Substitutions in a minibinder against an actinomycete ferredoxin

The starting design was an 89-residue helical minibinder, modelled with its first two helices lying against a ferredoxin from Actinomycetes.

Target: MTYVIAEPCIDVLDRACVEECPVDCIYEGGRALYIHPDECVDCGACEPVCPVEAIFYEDDLPERWSVFTDDNARFFAEPLPGAAAPLGSPGGAAKVGRLAVDTPLVAGHPRPTTLTGEGT

Starting design: SHHLSYRERVRILRRMLRHIERVFEQHVKKVRRAKSLAEVEKLLRKFEIIAAFWRGKVRGLGIDRYLRRYLRIEERHRERILRVRRRLQ

Computed backbone of the complex, before any changes:
């Protein structure tokens, strides 16, 4: 069981949660942040500081966002675009910095469009 | 910083203790679903890490009655975990 960052984080990336994590297990991709499920110690410190309420204990994750449990894990367990191997468990986000890539789920998430939409 | 007033620290501590109780309750639920002694012992070690973290946060806000209240919450939840461990032994 772990904490999970869900859809509201996409294209926001506030990072208050990163500052609160005692084990530095919250990693920055391109469009979202990702919690490492095996490095997480379930302290819950990240949840109340998120201004868009994107962070949930796994059992409390709304059903509409249930896919984010596996997606947070996939960021570490599967090779990301441009990488030969999975990121694995680096033991701290500071060791790797911003990765500027995302899982397929997050990368495929619709970007905001203009309200005039008529030109498309 | 050292600039927080007493009233501000009390307000933070009240929210923090409610959140901590929720976190500890989530952890006890996980322990109750455990199917082996080994799983409960792993979860107990994780509980002690979580408790040490929050104890430091509560202590850092420097109001003794809230630290004592936190310690009672921590002790009650530890005992609930230990009861599950005893049932599996």

All structures and effects on binding reported here came from computation, not experiment.

On binder helix 1, H19 hydrogen-bonded to the backbone of target G44, while R22, Q26, K30 and R33 made polar contacts across target Y3, D42, E47, Y57, D59 and D60. On helix 2, K46, I50, F53 and W54 lined the target loop from V41 to A45, and K57 formed a salt bridge with target E20. Each candidate was made from, and compared with, the best design so far, termed the parent.

Candidate 1. After H27N/L88F, the binder was predicted to bind more loosely. Neither H27 on helix 1 nor L88 on helix 3 had touched the target consistently, and the variant could not be placed reliably. The contacts offered no explanation.

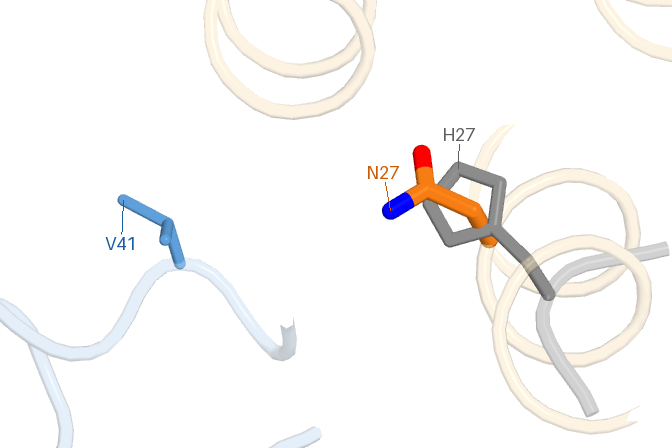
H27N near target V41, with the old side chain in gray, the new one in orange and target residues in blue. Throughout, dashed lines are the polar contacts of just the one model drawn; the text counts only contacts that most of the models share.

Candidate 2. F53L/K57E appeared detrimental to predicted binding. F53 had rested against target P22, C43 and A45, and K57 had paired with target E20. The variant's placement was uncertain, but a smaller side chain at 53 may have covered less surface, and a glutamate at 57 could repel E20.

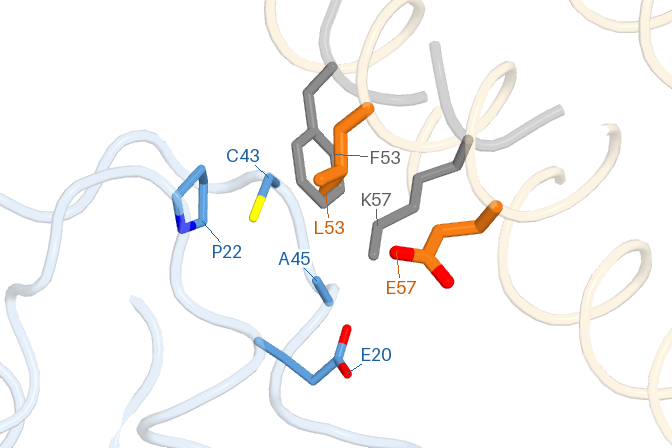
F53L/K57E with target E20, P22, C43 and A45.

Candidate 3. The binder bearing I49M/I50K was predicted to engage the target less tightly than the parent. I49 had made no persistent contact, whereas I50 had lain against target D42 and C43. No dependable model emerged; a long, charged lysine may have fitted poorly so close to the loop.

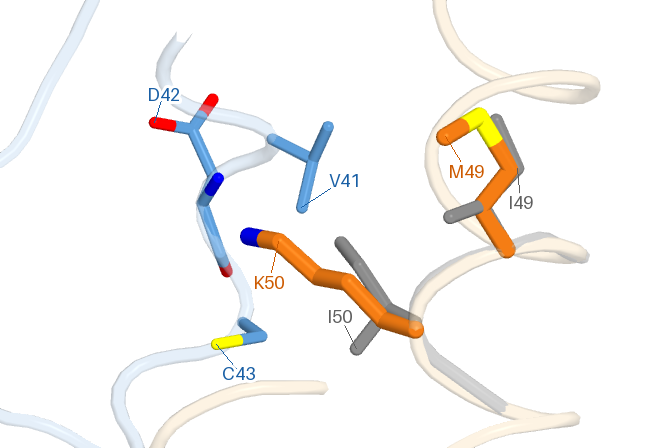
I49M/I50K laid onto the parent's pose, with target V41, D42 and C43.

Candidate 4. The R22L/V23F variant reduced predicted binding and left the binder's position unresolved. Leucine could not replace the salt bridges from R22 to target E47 and D60. Binder V23 had only grazed target Y3 and D42 through G44, but a phenyl ring may have needed more room than was available.

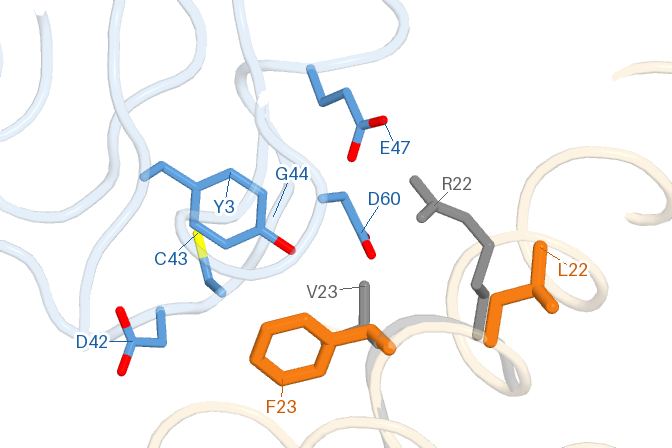
R22L/V23F laid onto the parent's pose, with target Y3, D42, C43, G44, E47 and D60.

Candidate 5. After F53W/K57R, binding was expected to weaken. The substitutions preserved an aromatic ring by target P22 and a positive charge by target E20, yet gave no trustworthy placement. Added bulk was a possible cause.

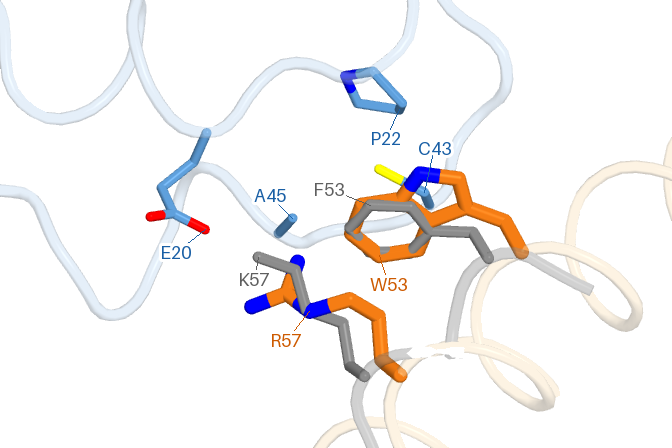
F53W/K57R with target E20, P22, C43 and A45.

Candidate 6. R15A/I50A appeared strongly beneficial to predicted binding and became the parent. Position 15 stayed clear of the target, while A50 still touched target C43 but no longer D42. Binder V23 now met C43, and H27 hydrogen-bonded to the D42 backbone. Binder Q26 lost its hydrogen bond to target D60, K46 its salt bridge to D42, and F53 its contact with C43. The smaller alanine plausibly let the loop settle between the helices, although a contribution from R15A could not be excluded.

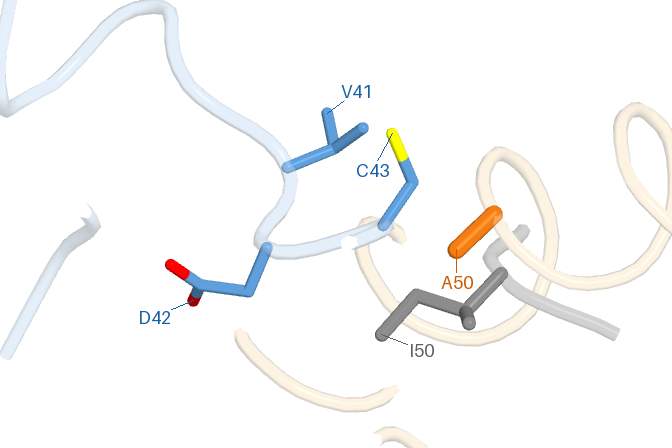
I50A with target V41, D42 and C43.

Candidate 7. The binder bearing K30R/K46S was modelled to engage the target less tightly than the parent. R30 still touched target M1 but lost lysine's hydrogen bond to its backbone and the salt bridge to target D42. S46 remained against target V41 but seemed too short to reach the backbone of D38 and C40, where K46 had hydrogen-bonded.

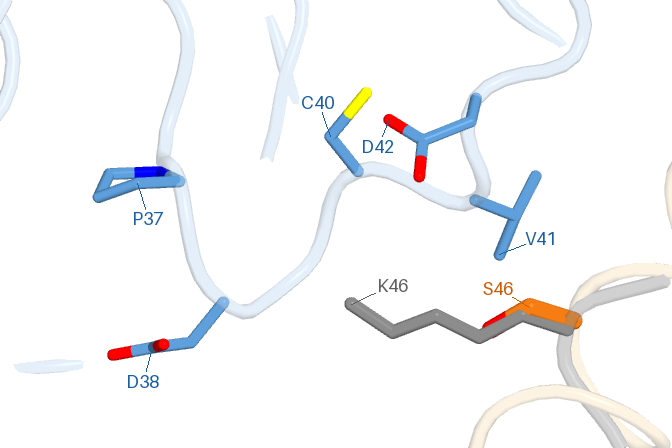
K46S with target P37, D38, C40, V41 and D42.

Candidate 8. The I49F/F53Y variant sharply reduced predicted binding. F49 extended beyond target V41 to target P22 and V23, and Y53 added a hydrogen bond to target E20 while staying against P22 and A45. However, binder K46 lost its bond to the target D38 backbone. The new contacts did not account for the decline; the larger side chains may have disturbed the seating of helix 2.

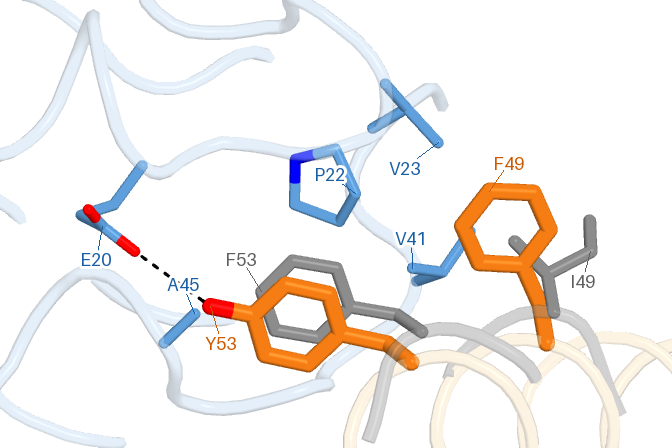
I49F/F53Y with target E20, P22, V23, V41 and A45.

Candidate 9. After H27N/F53H, the binder was predicted to bind tighter, and both substitutions were carried forward. N27 kept the hydrogen bond to the target D42 backbone but gave up histidine's bond to V41 and its packing against D42. H53 left target A45, stayed against P22 and hydrogen-bonded to the E20 backbone. A compact polar ring may have suited that exposed backbone. H27N had also occurred in the weaker candidate 1, but with another partner and parent, so credit could not be assigned.

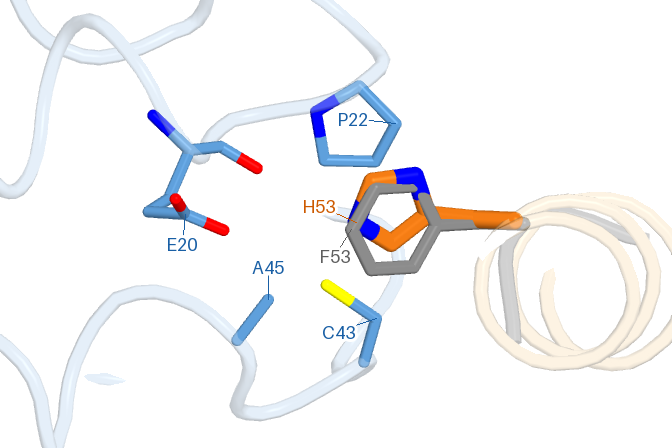
F53H with target E20, P22, C43 and A45.

Candidate 10. A50Y/H53N appeared severely detrimental to predicted binding, and the complex could not be modelled with confidence. Tyrosine probably overfilled the space where A50 met target C43, and asparagine lacked the ring that had rested on target P22.

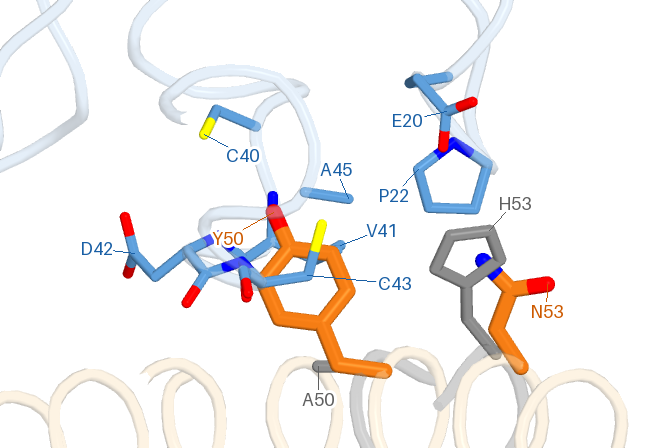
A50Y/H53N laid onto the parent's pose, with target E20, P22, C40 through C43 and A45.

Candidate 11. The binder bearing R22K/V23Y was expected to engage the target far less tightly than the parent. K22 preserved the salt bridge to target E47. Y23 reached past target C43 to Y3 and hydrogen-bonded to E47 and the G44 backbone. Meanwhile, binder H19 lost its G44 bond and E47 contact, and N27 its bond to target D42. As in candidate 4, a ring at 23 may have been too large, here displacing its neighbours.

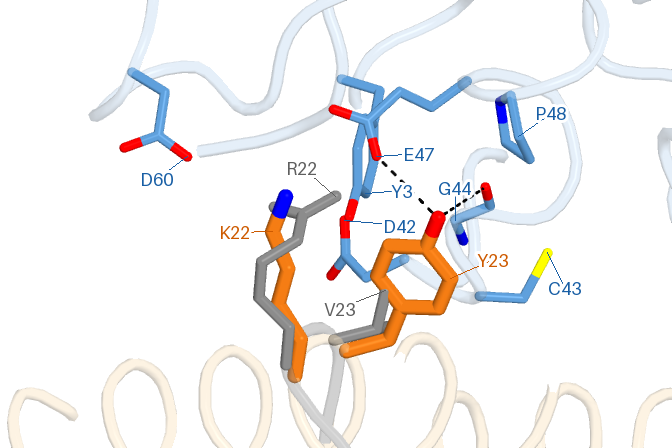
R22K/V23Y with target Y3, D42, C43, G44, E47, P48 and D60.

Candidate 12. The H19F/W54L variant greatly reduced predicted binding. F19 and L54 touched target G44 and C43, respectively, but could not donate the hydrogen bonds that histidine and tryptophan had made to those backbones. Their contacts with target E47, P48 and A45 also disappeared. A new contact between binder A50 and target V41 apparently did not compensate.

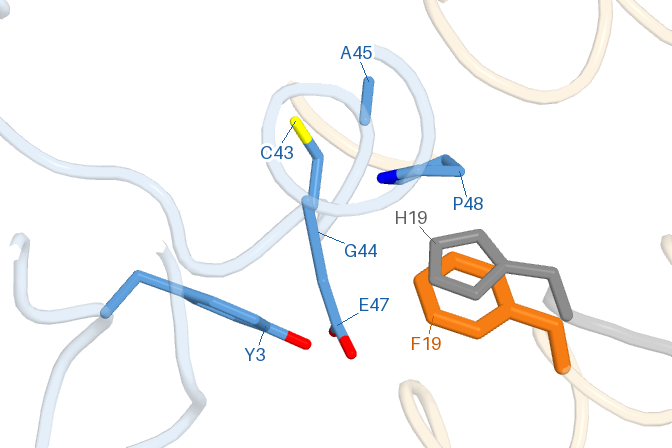
H19F with target Y3, C43, G44, A45, E47 and P48.

Candidate 13. After R33Y/K46Y, the binder was predicted to bind more loosely. Y33 had no lasting contact in place of the salt bridge to target D59. Y46 lay against target V41 but, like serine earlier, made no bonds to the D38 and C40 backbone, which likely favored a long, positively charged donor.

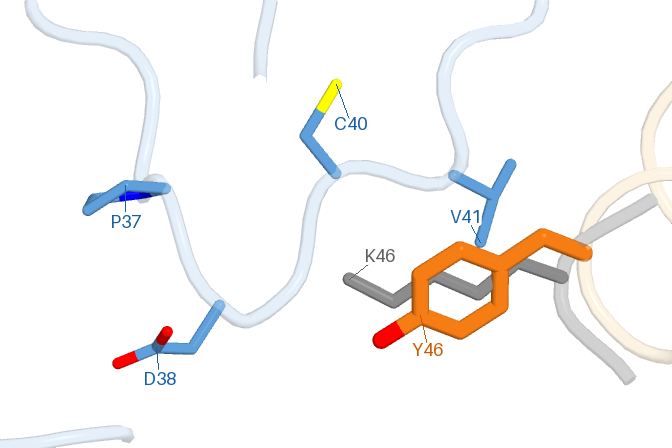
K46Y with target P37, D38, C40 and V41.

Candidate 14. N27W/K46R appeared detrimental to computed binding. R46 reproduced the lysine's contacts, whereas W27 spread across target V41, D42 and C43 without asparagine's backbone hydrogen bond. Binder V23 lost touch with C43, and K30 lost its bond to target M1. This pattern suggested crowding by tryptophan, though it was not tested alone.

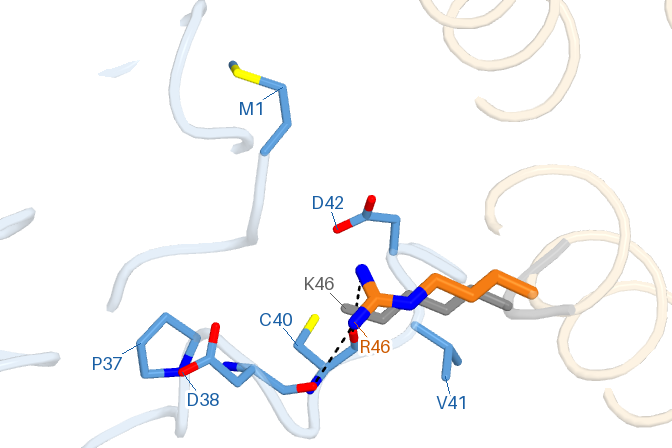
K46R with target M1, P37, D38, C40, V41 and D42.

Candidate 15. The binder bearing H53E/W54F was predicted to engage the target much less tightly than the parent. E53 touched target P22 and C43, and F54 touched C43, but the hydrogen bonds to the E20 and C43 backbones were gone. The binder shifted, with H19 leaving target G44, E47 and P48 for Y3 and Y57, which binder V23 also reached. Losing these donors, and adding negative charge near E20, may have unseated helix 2.

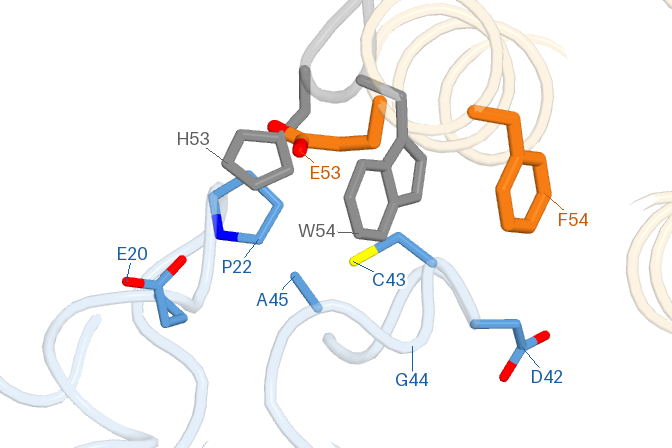
H53E/W54F with target E20, P22 and D42 through A45.

Candidate 16. The Q26R/N27Q variant did essentially nothing to predicted binding, and the parent was retained. R26 stayed against target Y57 and gained a hydrogen bond to Y3 and salt bridges to E47 and D60. Q27 bonded to the target V41 backbone as well as that of D42. Binder K30, however, lost contact with target M1, which may have offset these additions.

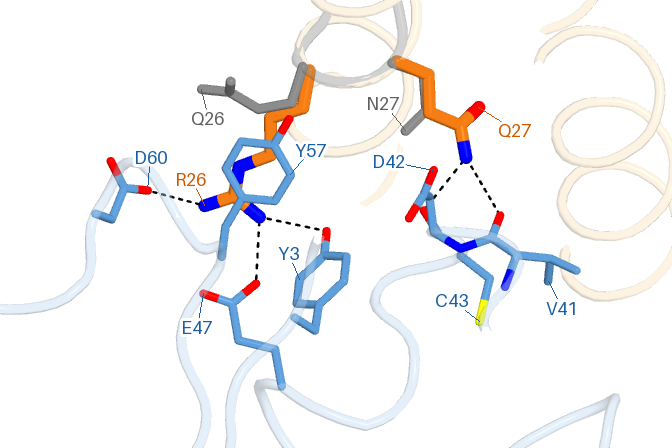
Q26R/N27Q with target Y3, V41, D42, C43, E47, Y57 and D60.

Candidate 17. After K30R/R33M, binding was expected to remain about as before, and the parent was kept. R30 again touched target M1 without bonding to it or to D42, and M33 lost the salt bridge to target D59. These interactions therefore seemed dispensable, pointing to position 46 as the likelier source of the declines in candidates 7 and 13.

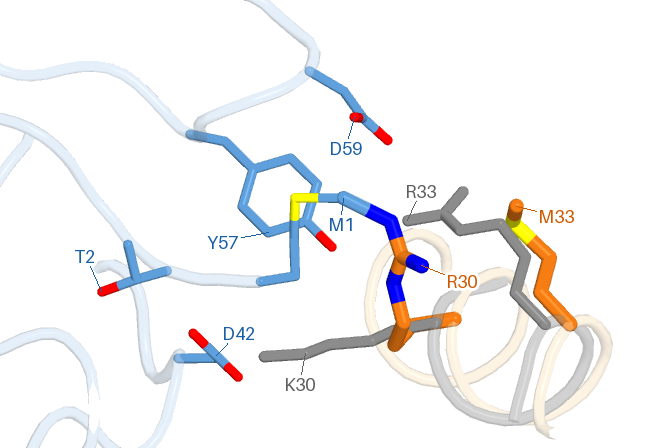
K30R/R33M with target M1, T2, D42, Y57 and D59.

The best design was candidate 9, which carried R15A/H27N/I50A/F53H. Its interface was modelled with confidence, and its predicted binding was far stronger than that of the starting design.

Final design: SHHLSYRERVRILRAMLRHIERVFEQNVKKVRRAKSLAEVEKLLRKFEIAAAHWRGKVRGLGIDRYLRRYLRIEERHRERILRVRRRLQ

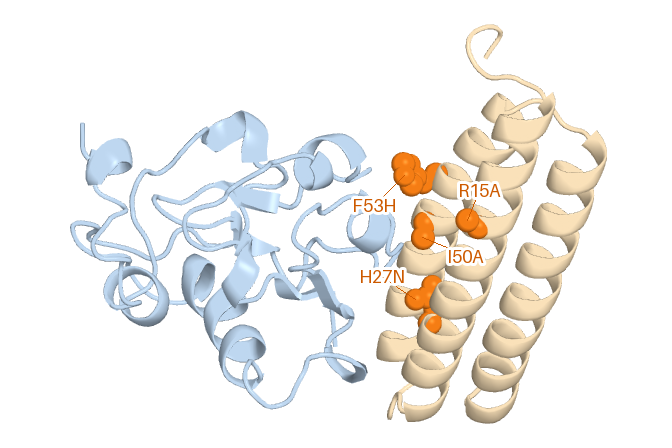
The final complex, with the target in pale blue, the binder in pale orange and the substituted side chains as orange spheres.

For this target, the predictions favored a close fit around the loop from D38 to A45, with hydrogen bonds to exposed backbone. The binder's main donors were H19 to target G44, asparagine or glutamine at 27 to D42, lysine at 46 to D38 and C40, H53 to E20, and W54 to C43. Small side chains, alanine at binder position 50 and valine at 23, suited the space beside target C43. Binder R22 and K57 supplied positive charge opposite target E47 and E20, while positions 26, 30 and 33 seemed more tolerant. Because substitutions were made in pairs, these individual roles remained inferences. The predictions argued against large aromatics at binder positions 23, 27, 49 and 50, acidic residues facing target E20, and the loss of donors at 19, 46 and 54, even where a replacement added contacts.